Scientist: The target is the mRNA interferase MazF from Desulfomicrobium.

Target sequence: MIKRGDIFVMPFPFTDLKNAKVRPVLVLSSLPGNDCIVCMLTTQPSRSQYAVPLSPNDTKNAAVRPGLIRVDRIVTCEDRIFLKKIDELKPDKLQETLDATKTVFD

Starting minibinder: SRELKRLRKIFGKYLSKALEIRREFGKNLNEEERKALIYDYRQGIKTLIKIFRAEGENDKAEEAARKLSKARTLKEFGRLFFEVFRQYLDNNQ

Predicted starting complex, target first:
């Protein structure tokens, strides 16, 4: 049902919902027992480092705004926190994103 | 299972702590930050080893444990962390 490459919106930080904003996330892995590993999307510019460019042309529904995939902002969460699926990343950008995760830990 | 959920929460903690250090300081770590990052990498890898064992992925657990026993430098721990984390991501797409 939930799979790698899906783009959801969810509240973040989900540990402090009073101050949370609804943010788009990219699913990196769907785990048994309704856990997921996701990374954050943002429209904020970043000069550095661990960000992969994202455009509407990189997604199936063109439902994301131009921005960045933050491969340095990986979190684990339960899927019940997801509010809505809005898109899916196309295969080429998904592979680029997965490859970029290597540099975060070098 | 409840054990797996507990282990995943522990792993998520060390992943988050390691990423926070990487975002804040990049490669310009002082000695204290370097030791903290090594600790977080080590604990994350150890937790993934326990997860692999709980999932019956004993070959992956044994290989990761062997490599962990040989790692010495921050660079080696970071490479191993990514290697083991990537295996974990790919197993559960």

Colleague: All structures and binding outcomes here come from computation, not measurement.

Scientist: What does the binder mutation L15R do in the first trial?

Colleague: It makes binding far less likely, by the model. Leu15 rests against the target's Ile74 and Phe105, and with arginine no reliable complex emerges. Burying a charge in that greasy patch is probably costly.

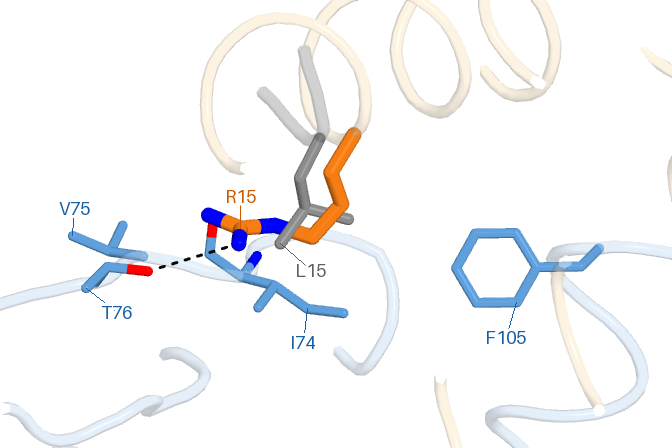
L15R beside target Ile74 and Phe105, with the old side chain gray, the new one orange and target residues blue. Throughout, dashed lines are the polar contacts of just the one model drawn; the text goes by what most predictions agree on, which may be fewer bonds.

Scientist: What about R8W?

Colleague: It comes out far behind in the prediction. Arg8 touches target Leu31, hydrogen-bonds to the Pro32 backbone and forms a salt bridge with Asp35. Tryptophan keeps only Leu31, and the binder's Tyr41, Phe85 and Tyr88 lose contacts too, suggesting that its bulk disturbs the wider fit.

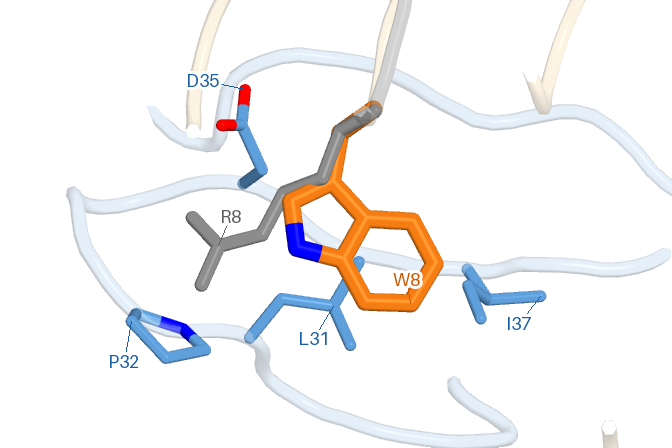
R8W with target Leu31, Pro32 and Asp35.

Scientist: And R79L+D90E?

Colleague: The pair is predicted to diminish binding greatly. Position 79 only grazes the target either way, while Glu90 loses the salt bridge that Asp90 makes with target Arg4. That loss may matter, but neither mutation is isolated.

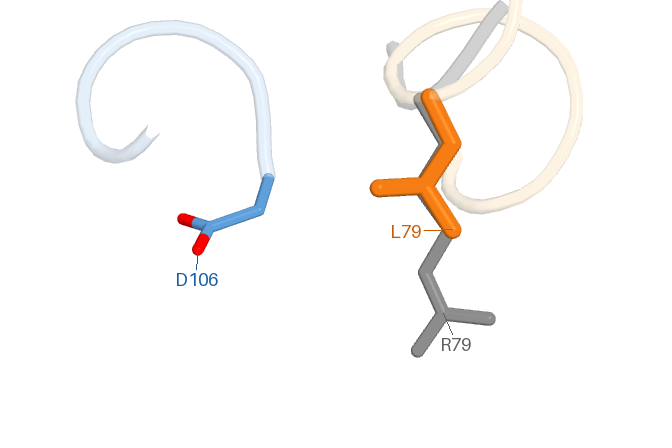
R79L near target Asp106.

Scientist: How does K5S fare?

Colleague: Predicted binding is about level, so the start remains the incumbent. Serine gives up a hydrogen bond to the target's Gly33 backbone and a salt bridge with Asp35, so these seem dispensable.

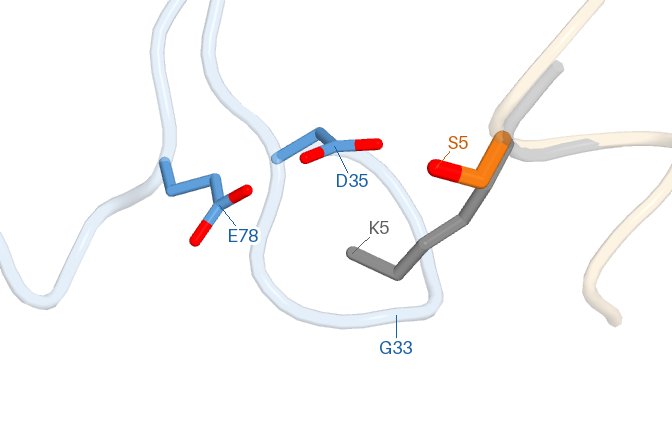
K5S with target Gly33, Asp35 and Glu78.

Scientist: What happens with F82M+D90T?

Colleague: It falls far behind in the prediction, with no dependable placement. It removes both the ring lying against target Thr101, Lys102 and Phe105 and the charge paired with Arg4; either could be responsible.

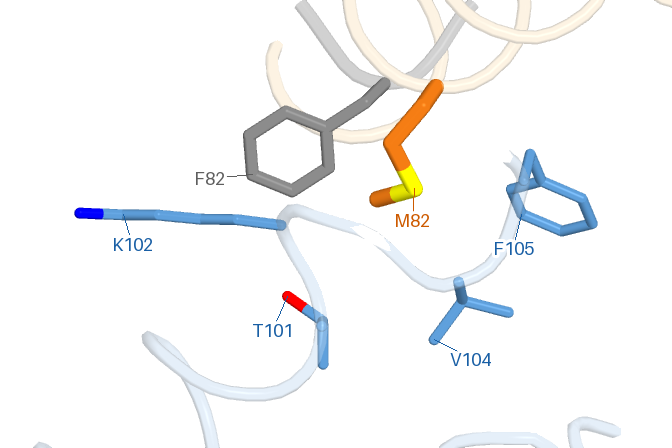
F82M with target Thr101, Lys102 and Phe105.

Scientist: And R8Y+F81W?

Colleague: That variant is much less likely to bind, by the model, and its position is uncertain. Arg8's salt bridge is removed, and a larger ring replaces the one meeting target Phe105. Crowding at either site is plausible.

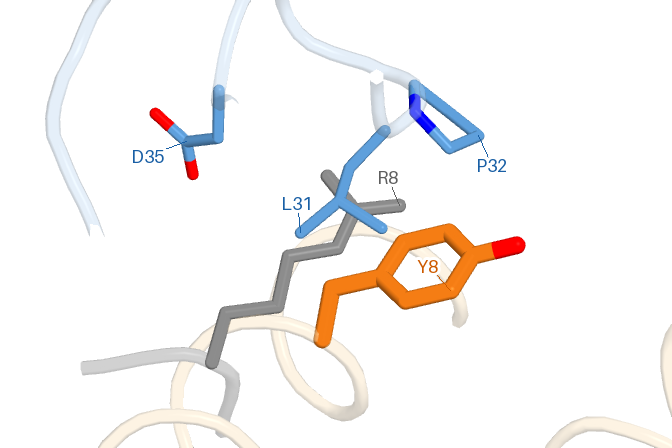
R8Y with target Leu31, Pro32 and Asp35.

Scientist: What does R23P+L89F give?

Colleague: A large predicted loss. The binder sits differently: residue 23 leaves target Asp72 and Arg73, and residue 89 trades Leu28 and Ile37 for Val9, Val22 and Leu83. Proline may distort the binder's first helix, though phenylalanine's size could also contribute.

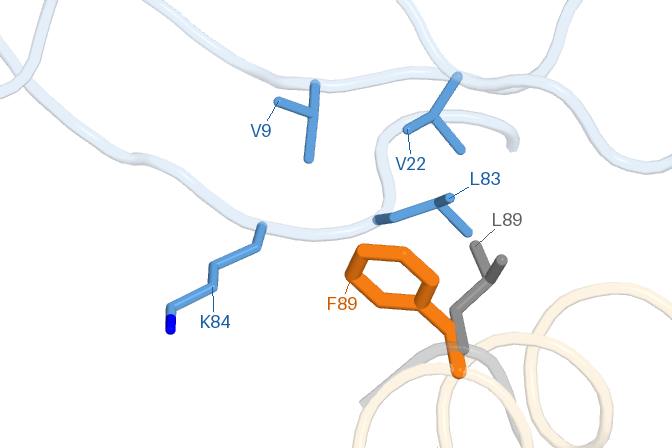
L89F with target Val9, Val22 and Leu83, the old binder laid onto the new pose.

Scientist: How about F81I?

Colleague: It comes out ahead in the prediction and becomes the incumbent. Isoleucine still meets target Phe105. Binder Leu19 shifts from Phe105 to Val104, and binder Phe85 leaves target Ile37. The branched side chain may fit better, but the contacts don't clearly explain the gain.

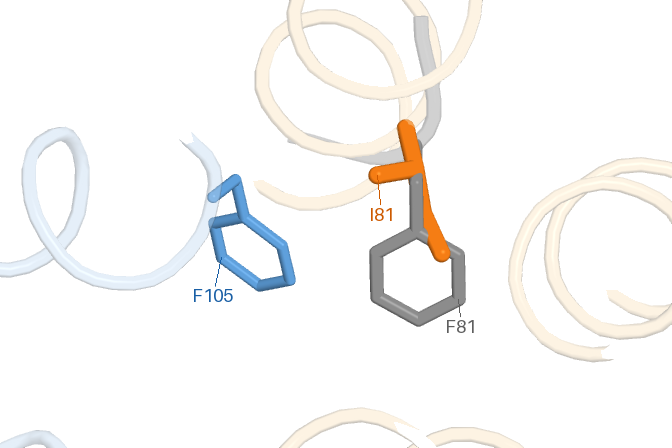
F81I beside target Phe105.

Scientist: What does L89R do on that background?

Colleague: It is predicted to diminish binding. Arginine keeps leucine's contacts with target Leu28 and Ile37 and adds a hydrogen bond to Thr101, but brings positive charge near Arg4. Repulsion may outweigh the new bond.

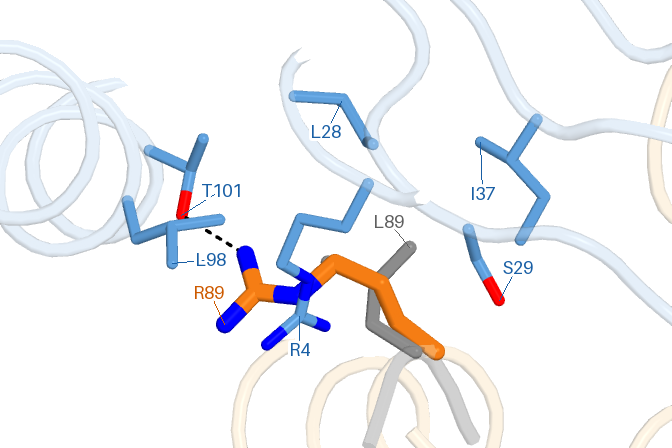
L89R with target Arg4, Leu28, Ile37 and Thr101.

Scientist: And F82V?

Colleague: Binding becomes far less likely, by the model. Valine still reaches target Lys102 and Phe105 but loses Thr101, suggesting that this target helix needs a broad side chain to cover it.

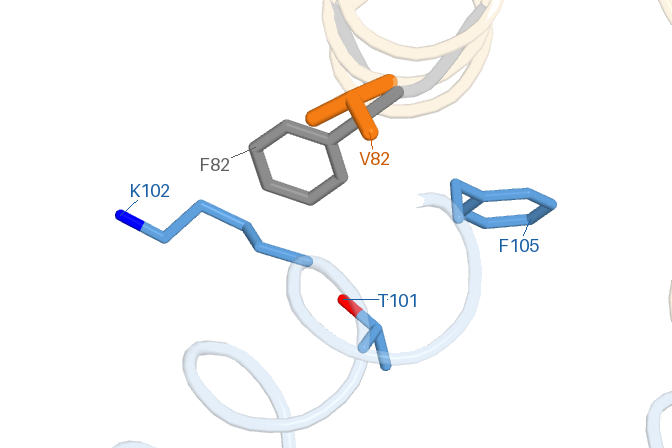
F82V with target Thr101, Lys102 and Phe105.

Scientist: What about R8V?

Colleague: It roughly ties with the incumbent in the prediction and isn't kept. Valine loses arginine's polar bonds but nestles against target Leu31, Asp35 and Thr76, while binder Lys5 gains a salt bridge to target Glu78. Compact packing apparently compensates where tryptophan cannot.

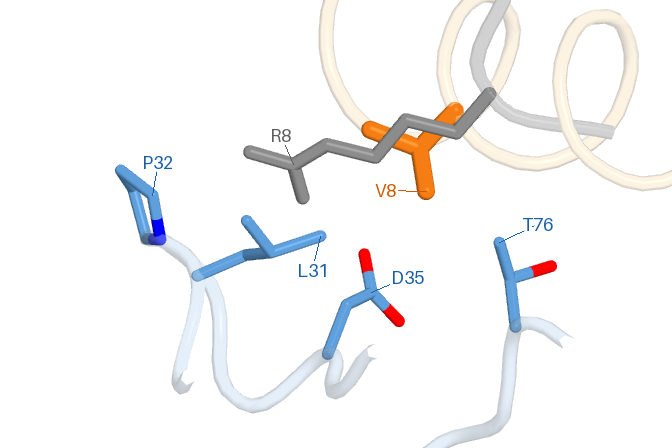
R8V with target Leu31, Asp35 and Thr76.

Scientist: How does L15Y do?

Colleague: It lands far behind in the prediction. Tyrosine retains target Ile74 and Phe105, adding Val104 and a hydrogen bond to the Val71 backbone, but binder Leu19 loses Ile74. Despite the additions, the ring may be too large for this patch.

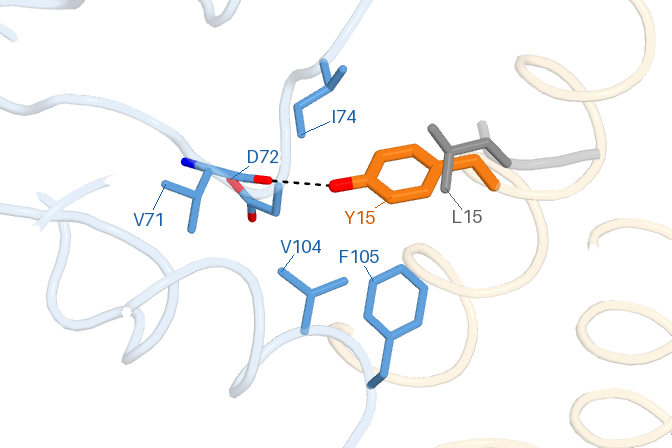
L15Y with target Val71, Ile74, Val104 and Phe105.

Scientist: And R86S?

Colleague: That design is less likely to bind, by the model. Arg86 hydrogen-bonds to the target's Leu98 backbone, whereas serine makes no lasting contact. Arginine's reach seems worth its proximity to the like-charged target Arg4.

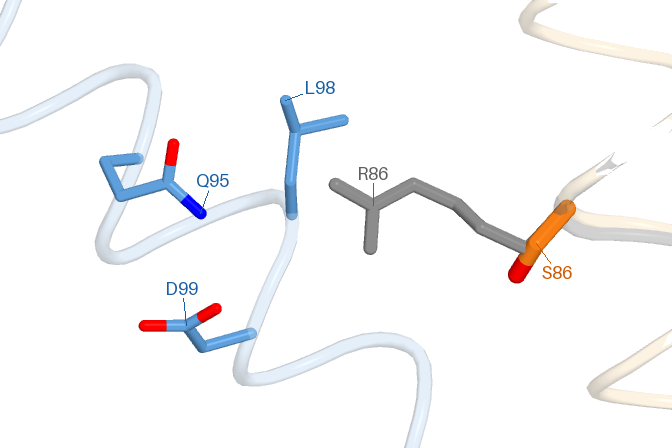
R86S with target Gln95, Leu98 and Asp99.

Scientist: What comes of F85R?

Colleague: Predicted binding drops sharply, leaving no trustworthy arrangement. Phe85 covers target Ile74 and Phe105, as Leu15 does, so this nonpolar surface probably rejects charge from either binder helix.

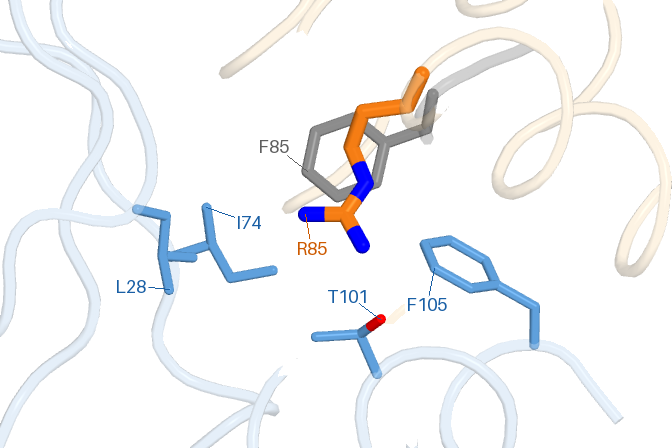
F85R with target Ile74 and Phe105, the variant laid onto the earlier design's pose.

Scientist: What about Y41F?

Colleague: It is predicted to diminish binding severely, and no convincing complex forms. Tyr41 hydrogen-bonds to the target's Phe105 backbone in the starting design, but in the incumbent it only leans on that residue. Its current contacts therefore don't explain why the hydroxyl matters.

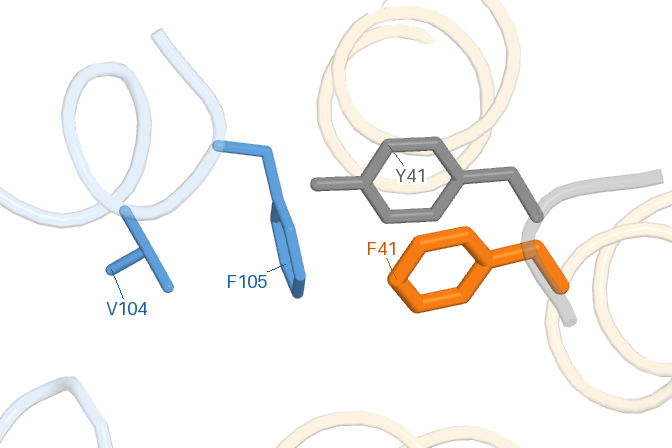
Y41F with target Val104 and Phe105.

Scientist: And L15W+N92T?

Colleague: The pair comes out far behind in the prediction, without a reliable placement. Beforehand, Leu15 meets target Ile74 and Phe105, and Asn92 touches target Pro32. Crowding at position 15 would echo the tyrosine trial, but threonine's share is unknown.

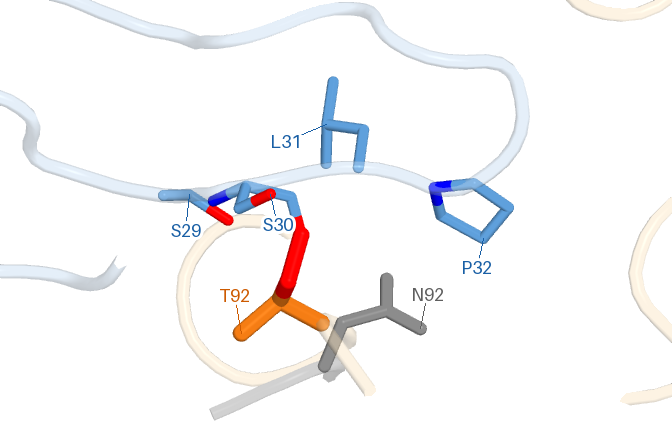
N92T with target Ser29, Ser30, Leu31 and Pro32.

Scientist: How does G12S+L80A fare?

Colleague: It is predicted to boost binding, and both mutations join the incumbent. Gly12 has no stable target contact, whereas serine hydrogen-bonds to the target's Thr76 backbone. Position 80 has no lasting contact either way. The new bond is a plausible cause, but the trial doesn't separate the two.

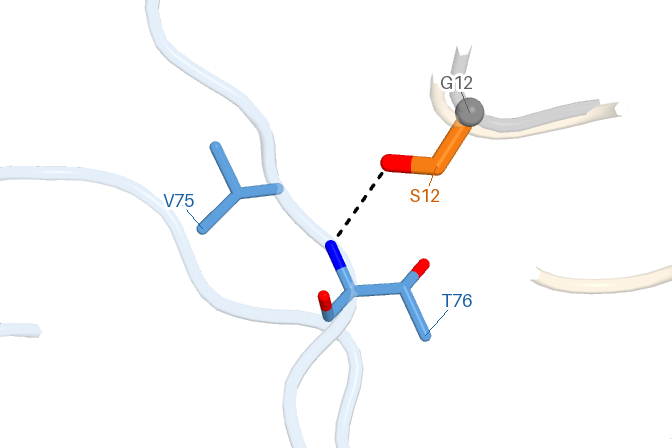
G12S with target Val75 and Thr76.

Scientist: What about I81F+Y88F?

Colleague: It trails the incumbent in the prediction. Residue 81 still meets target Phe105, and residue 88 still meets Leu31 and Ile37, but binder Ser12 and Arg86 lose their bonds to the target backbone. Undoing F81I may contribute, as may removing Tyr88's hydroxyl.

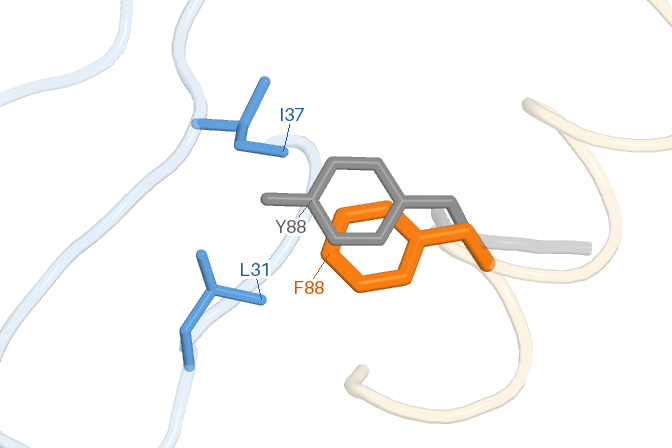
Y88F with target Leu31 and Ile37.

Scientist: Which design is best overall?

Colleague: The one carrying G12S+L80A+F81I. By the model, it is far more likely to bind than the start, and its interface is predicted with confidence.

Final sequence: SRELKRLRKIFSKYLSKALEIRREFGKNLNEEERKALIYDYRQGIKTLIKIFRAEGENDKAEEAARKLSKARTLKEFGRAIFEVFRQYLDNNQ

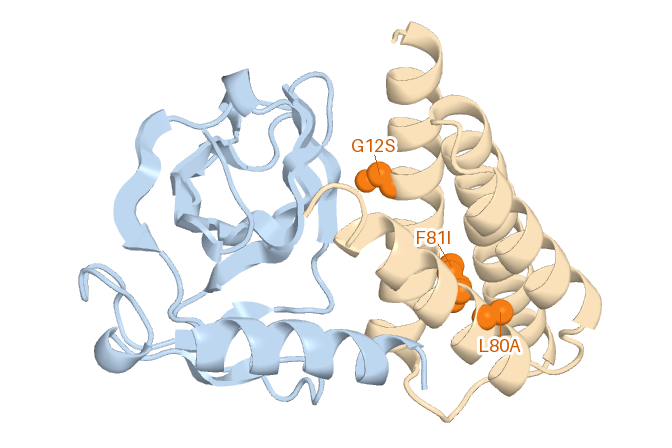
The final complex, with the target pale blue, the binder pale orange and side chains that differ from the start as orange spheres.

Scientist: What does this target want from a binder?

Colleague: The predictions favor a closely fitted nonpolar core over target Ile74 and Phe105. On the binder, that means leucine at 15, phenylalanine at 82 and 85, isoleucine rather than phenylalanine at 81, and tyrosine at 41. Binder Leu89 extends the cover to target Leu28 and Ile37.

Around that core, they favor side chains that reach the target's backbone: Arg86 and possibly Ser12, which arrives together with Ala80. Binder Asp90 facing target Arg4 looks worth keeping, though it only changes in paired mutations. Position 5 tolerates serine and position 8 valine, so not every salt bridge is essential.

They disfavor arginine at 15, 85 or 89, bulky rings at 8 or 15, and shrinking 82 to valine. An extra hydrogen bond does not appear to rescue a side chain whose size or charge suits its surroundings poorly.